Client: A phenylalanine sits on one strand of my target, a ketosteroid isomerase family protein from Alkalicoccobacillus gibsonii, and I have a nanobody design to work from.

The target sequence: MSNSELGITFIYPNNCGNSPKTVKLKELYQSLIAGNLDLLIESVDDEVLWTLIGDSQIKGKQNLIDKVESYSLEQIDSLVIKSIITHGKLGSVSGKFTLKEDTRDVHFSTTFLFSSVSSKSKIIEIDTYIIRGSV

The starting nanobody: QVQLQESGGGLVQAGGSLRLSCAASGRISGFYSVGWFRQAPGTEREFVAAIRVGDGSTYYADSVKGRFTISIDKAKNTVYLQMNSLKPEDTAVYYCAAEMFPGDLSDAAYWGQGTQVTVSS

Predicted structure:
Amino acid sequence: MSNSELGITFIYPNNCGNSPKTVKLKELYQSLIAGNLDLLIESVDDEVLWTLIGDSQIKGKQNLIDKVESYSLEQIDSLVIKSIITHGKLGSVSGKFTLKEDTRDVHFSTTFLFSSVSSKSKIIEIDTYIIRGSV
Amino acid sequence: QVQLQESGGGLVQAGGSLRLSCAASGRISGFYSVGWFRQAPGTEREFVAAIRVGDGSTYYADSVKGRFTISIDKAKNTVYLQMNSLKPEDTAVYYCAAEMFPGDLSDAAYWGQGTQVTVSS
């Protein structure tokens, strides 16, 4: 089922390029907001380390999947990717999203470390920065 | 959709105790923080207590320190507020609030409908 059929808005920049890692990261976010974890499960290493800066650190693939499921991703109303940048083993995705029950933007930046420069490499580290617009 | 439901309010004499519960319809492990606010008629809503879901750190308003204890049962998707040594000034509607991201809980996206606590002198 497409994101538009679920009422979820997905916006992606025209000019972020088409390198294999860039395409993979775009597809990863598309699948996640559609509630499909298959690509995430395939893409992360068994020993992945996910740091939610200012919050917690999640170690290992199963714990990462459990944490993602705990977010209840169906609550996302829109996702706007502002940039995807890839270089060597590194990838970065930044953007914003809204929740159905809150009209305020939630801004994020996520850095991905891949195990190699190969398009078949696994994500071994993820650092996520999330900020809501009020303090 | 995420909903918070408070329970456990009621009428109690000064010096008594009550335990409030806040049950979440979504997974409580997905929140950054959950906490309690209260509002008496004619006053502003005020912070009572909060717990950071990830590490269990707790925070209390000065007016309730030593009397109230916040706790979390992740398996039951429930946050509790144990209120001991209750005073008439604790009379208020108590609201549960939850926030998914680091920030001020007073700006939280999710709020319960409230449960009345009345402390008679």

Consultant: That phenylalanine is target F97. Numbering runs sequentially along each chain, without an antibody scheme. Every structure and binding outcome here is computed, not measured. Your starting nanobody, which the predictions cannot place reliably on the target, is our baseline until a mutant beats it.

Client: What does M100F do in the nanobody's CDR3?

Consultant: It is predicted to be tolerated, with no real gain. An aromatic ring replaces a flexible side chain, but the binding position stays uncertain, so we keep methionine.

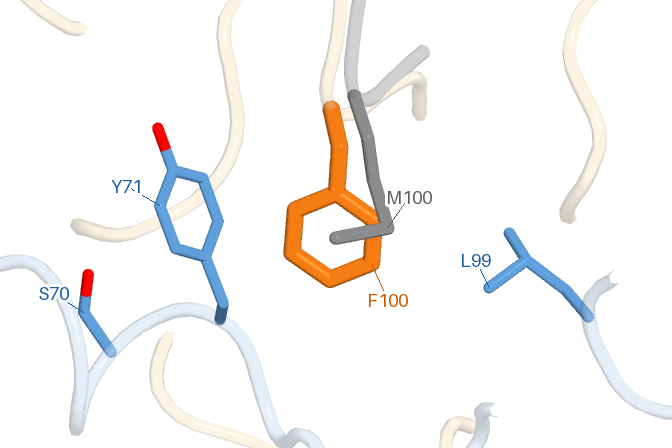
M100F near target S70, Y71 and L99, with the old side chain gray, the new one orange and target residues blue. In every panel, a dashed line is a polar contact in that particular model; the text follows the consensus of the predictions, so the two can differ.

Client: And D104L in that loop?

Consultant: Computed binding goes down. An acid becomes hydrophobic, but without a dependable pose, contacts cannot explain the loss.

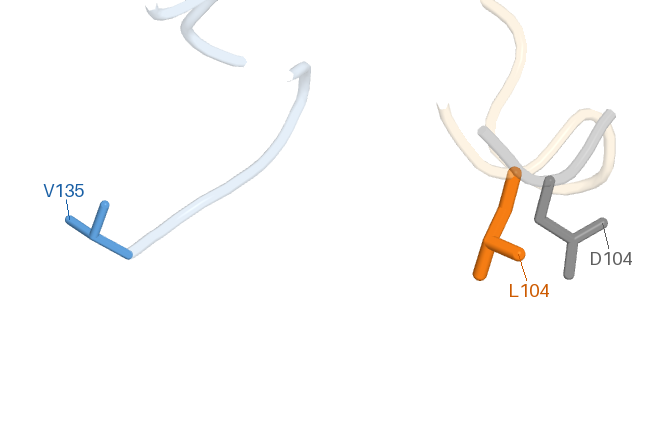
D104L with target V135.

Client: How about G30N in CDR1?

Consultant: This mutant underperforms in silico. Asparagine adds bulk and restricts the backbone, though neither model is firm enough to show whether that matters.

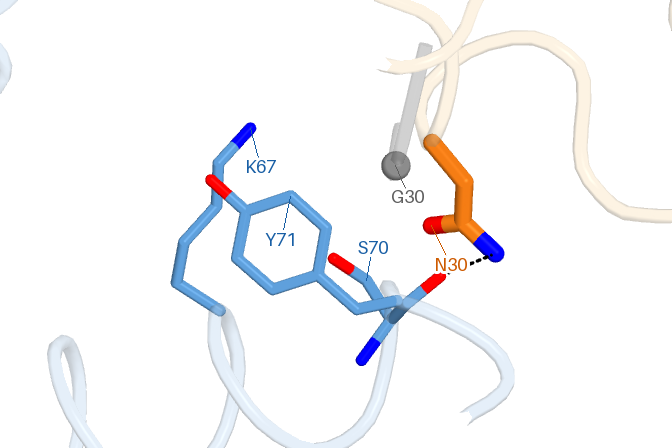
G30N with target K67, S70 and Y71.

Client: What about P102L with D104Y, both in CDR3?

Consultant: The pair is predicted to be damaging. It removes a rigid proline and a charge together, and placement remains unresolved, so I cannot separate their effects.

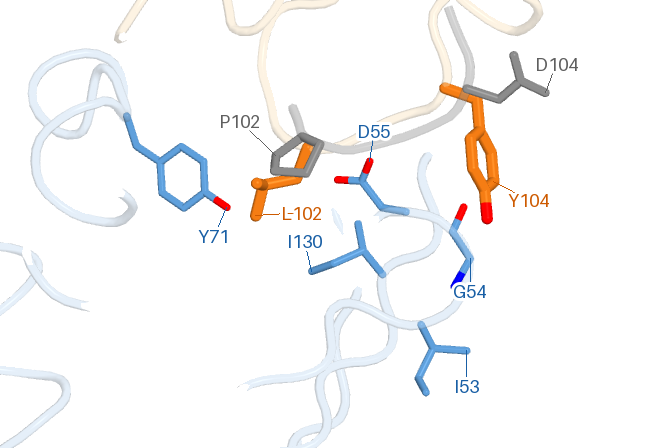
P102L and D104Y near target I53, G54, D55, Y71 and I130, with the old binder laid onto the new pose.

Client: And E99Q in CDR3?

Consultant: Computed binding drops. Glutamine keeps roughly the same shape, which suggests the negative charge is useful, although no partner can be assigned yet.

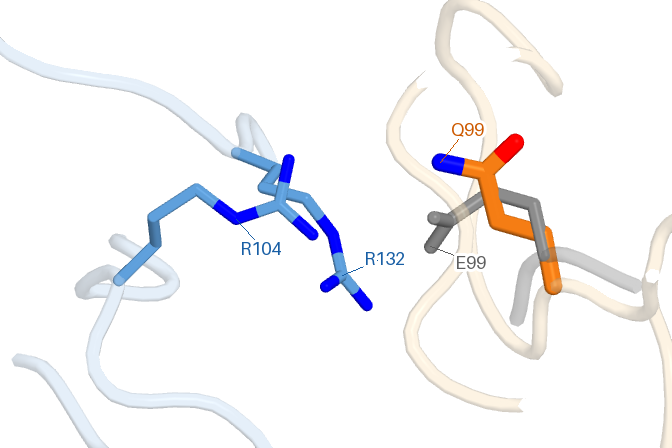
E99Q with target R104 and R132.

Client: D107Y, further along the loop?

Consultant: It underperforms the baseline in silico. A small acid becomes a large aromatic, and the uncertain models leave the cause open.

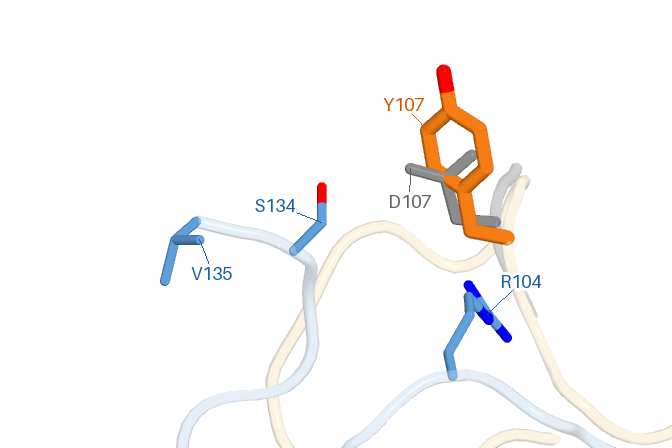
D107Y with target R104, S134 and V135.

Client: What happens with G54N in CDR2?

Consultant: Computed binding goes up, and the nanobody now settles into a credible pose. Its N54 hydrogen-bonds to target D55 and S56 and rests against S56. An amide can both donate and accept hydrogen bonds, so it plausibly anchors this polar strand as glycine cannot. This mutant becomes the baseline.

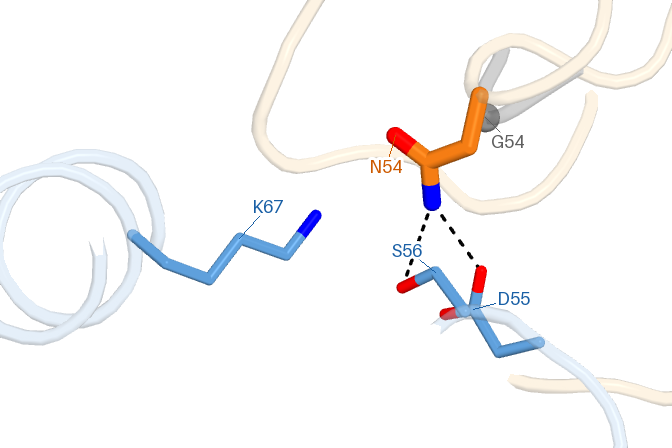
G54N with target D55, S56 and K67.

Client: How does F101I in CDR3 compare?

Consultant: It is predicted to be severely damaging. The nanobody's F101 nestles against target F97, V106, I130 and R132, and with isoleucine the pose becomes unreliable. A shorter, branched side chain probably cannot cover this largely hydrophobic patch as a flat ring does.

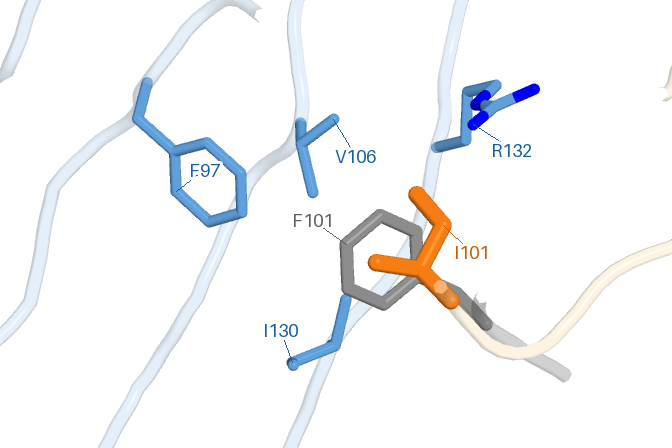
F101I with target F97, V106, I130 and R132.

Client: And M100F together with P102F?

Consultant: Computed binding falls sharply. In the baseline, M100 leans on target Y71 and P102 on target G54 and D55, while the mutant has no settled placement. M100F is neutral in the starting design, which casts suspicion on the bulky F102, but that is a different background.

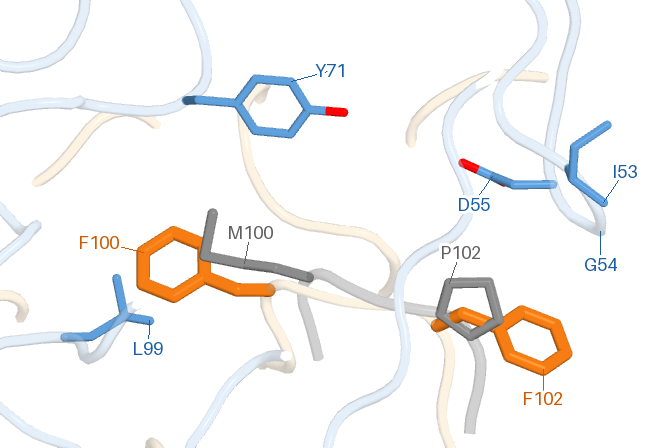
M100F and P102F with target I53, G54, D55, Y71 and L99.

Client: What about F101Y?

Consultant: It underperforms badly in silico. The ring remains, yet its fit against target F97, V106, I130 and R132 is no longer reliably modelled. The added hydroxyl may lack room or a hydrogen-bonding partner there.

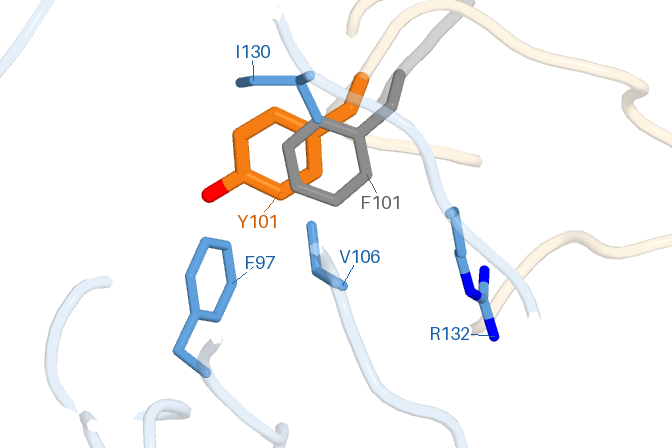
F101Y with target F97, V106, I130 and R132.

Client: And G30A in CDR1?

Consultant: That change is predicted to be damaging. G30 only grazes target K67, S70 and Y71, so those contacts hardly explain why the pose turns doubtful. Since asparagine also loses here, the loop may need glycine's small size or backbone freedom.

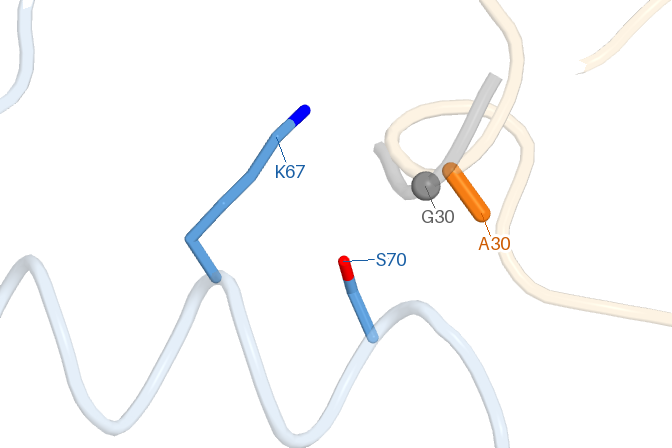
G30A with target K67 and S70.

Client: How does R52N in CDR2 fare with M100G?

Consultant: Computed binding goes down steeply. The baseline's R52 hydrogen-bonds to the backbone of target D55, and M100 touches target Y71. Shortening one side chain and removing the other could cost both contacts, but either change might account for the loss of a clear pose.

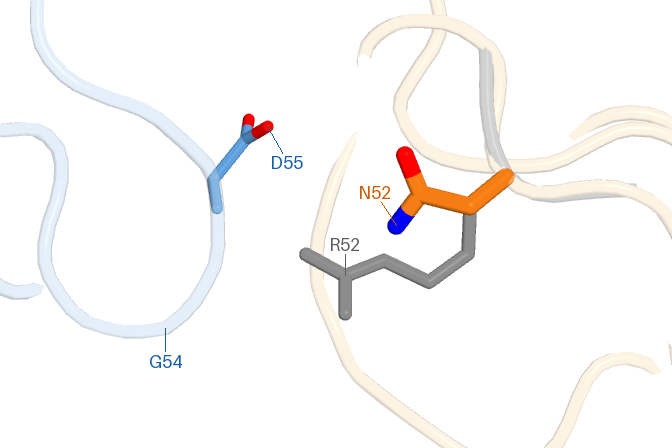
R52N with target G54 and D55, the mutant laid onto the earlier design's pose.

Client: What does F101L give?

Consultant: Heavy damage is predicted, and the placement against target F97, V106, I130 and R132 becomes uncertain. Leucine is hydrophobic but not flat. Taken with isoleucine and tyrosine, this suggests the patch selects for phenylalanine's particular shape.

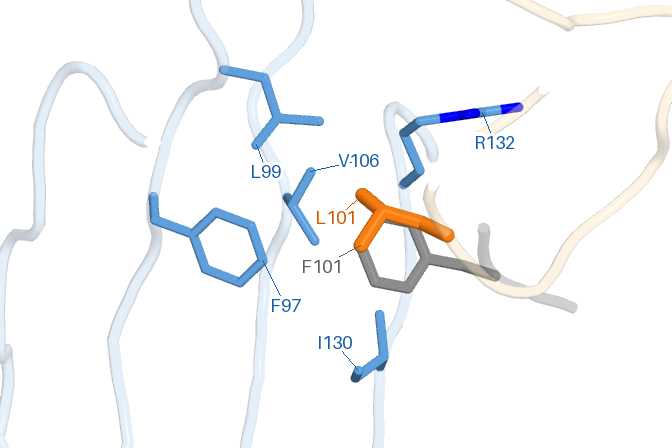
F101L with target F97, L99, V106, I130 and R132.

Client: And P102Y with Y110S in CDR3?

Consultant: The pair underperforms in silico, with no trustworthy pose. It enlarges the residue beside target G54 and D55 and removes the tyrosine that hydrogen-bonds to target Q75. Crowding, the missing bond or both could be responsible.

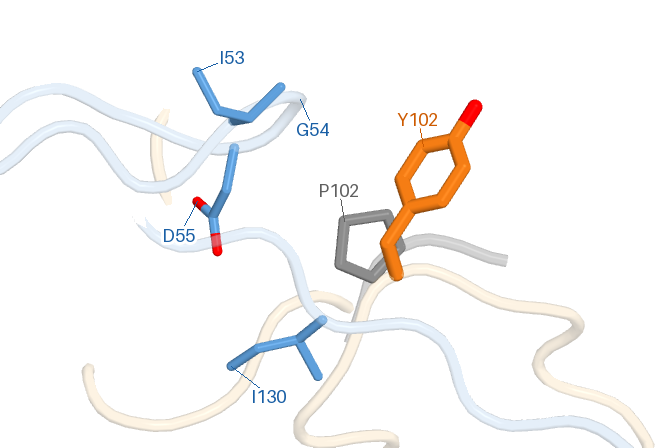
P102Y with target I53, G54, D55 and I130.

Client: What about P102N alone?

Consultant: It is predicted to be tolerated, leaving computed binding about level. Proline's packing against target G54 and D55 gives way to a hydrogen bond with the G54 backbone, apparently an even trade. The baseline keeps proline.

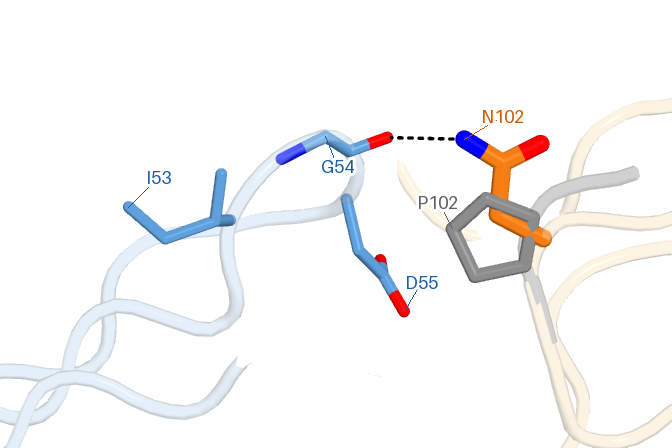
P102N with target I53, G54 and D55.

Client: How about M100Y with D107E?

Consultant: Together they are predicted to be advantageous. Y100 lies against target Y71, as methionine does. E107 keeps the backbone hydrogen bond to target R104 and adds a salt bridge with it, probably because glutamate reaches further than aspartate. Neither change appears alone, so credit stays with the pair, and both join the baseline.

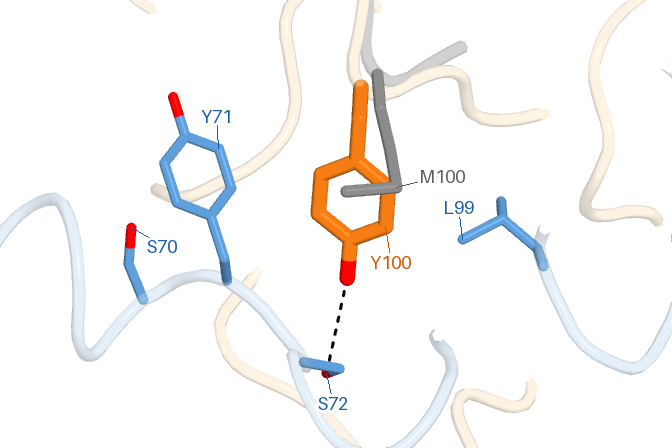
M100Y with target S70, Y71, S72 and L99.

Client: And S29D in CDR1?

Consultant: This mutant outperforms the baseline by a wide margin in silico, and we keep it. D29 retains serine's backbone hydrogen bond to target K67 but sits near target D66, a like charge, so its own contacts do not explain the gain. Meanwhile, the nanobody's R27 gains a salt bridge with D66, suggesting that the benefit comes indirectly, through how the loop sits.

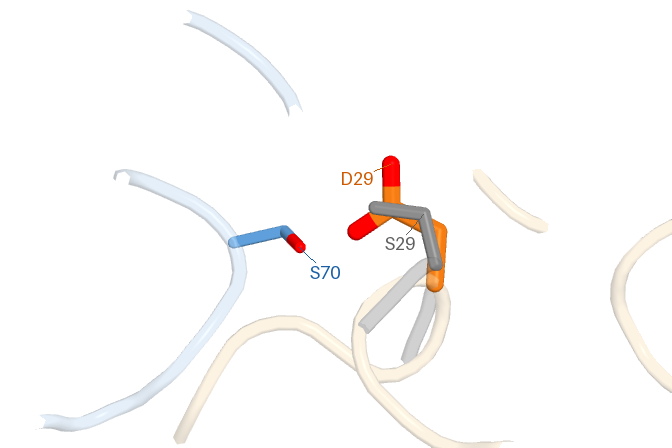
S29D with target S70.

Client: Which design is best overall?

Consultant: The one combining S29D, G54N, M100Y and D107E. Its predicted binding is far better than the start's, though confidence in the modelled interface is only moderate.

Its sequence: QVQLQESGGGLVQAGGSLRLSCAASGRIDGFYSVGWFRQAPGTEREFVAAIRVNDGSTYYADSVKGRFTISIDKAKNTVYLQMNSLKPEDTAVYYCAAEYFPGDLSEAAYWGQGTQVTVSS

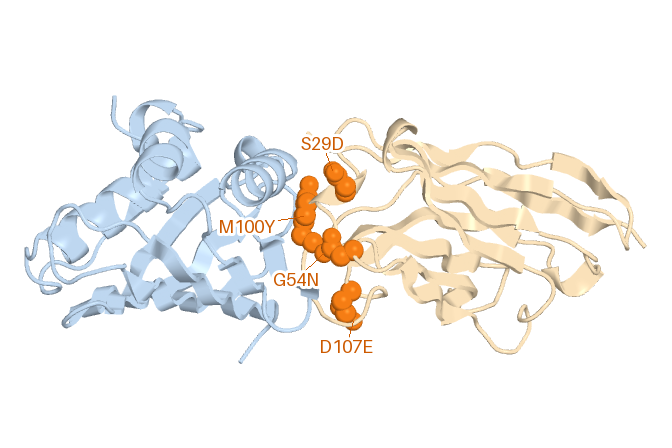
The whole final complex, with the target pale blue, the binder pale orange and side chains that differ from the start as orange spheres.

Client: So what does this target want from a binder?

Consultant: The predictions favor phenylalanine at binder position 101, against target F97, L99, V106, I130 and R132. Beside it, they favor acids facing the target's arginines: binder E99 pairs with R132, and E107 with R104. Binder Y100 rests on target Y71, and both Y100 and Y110 hydrogen-bond to target Q75.

In CDR2, they favor hydrogen-bonding side chains, N54 and R52, along the strand carrying target D55 and S56. In CDR1, they favor aspartate at 29 and glycine at 30, with R27 reaching target D66.

On the same computed evidence, avoid swapping binder F101 even for close relatives, adding a side chain at 30, or removing the acids at 99, 104 and 107. Position 102 accepts proline or asparagine. Bulkier residues there appear only in losing pairs, so treat them with caution.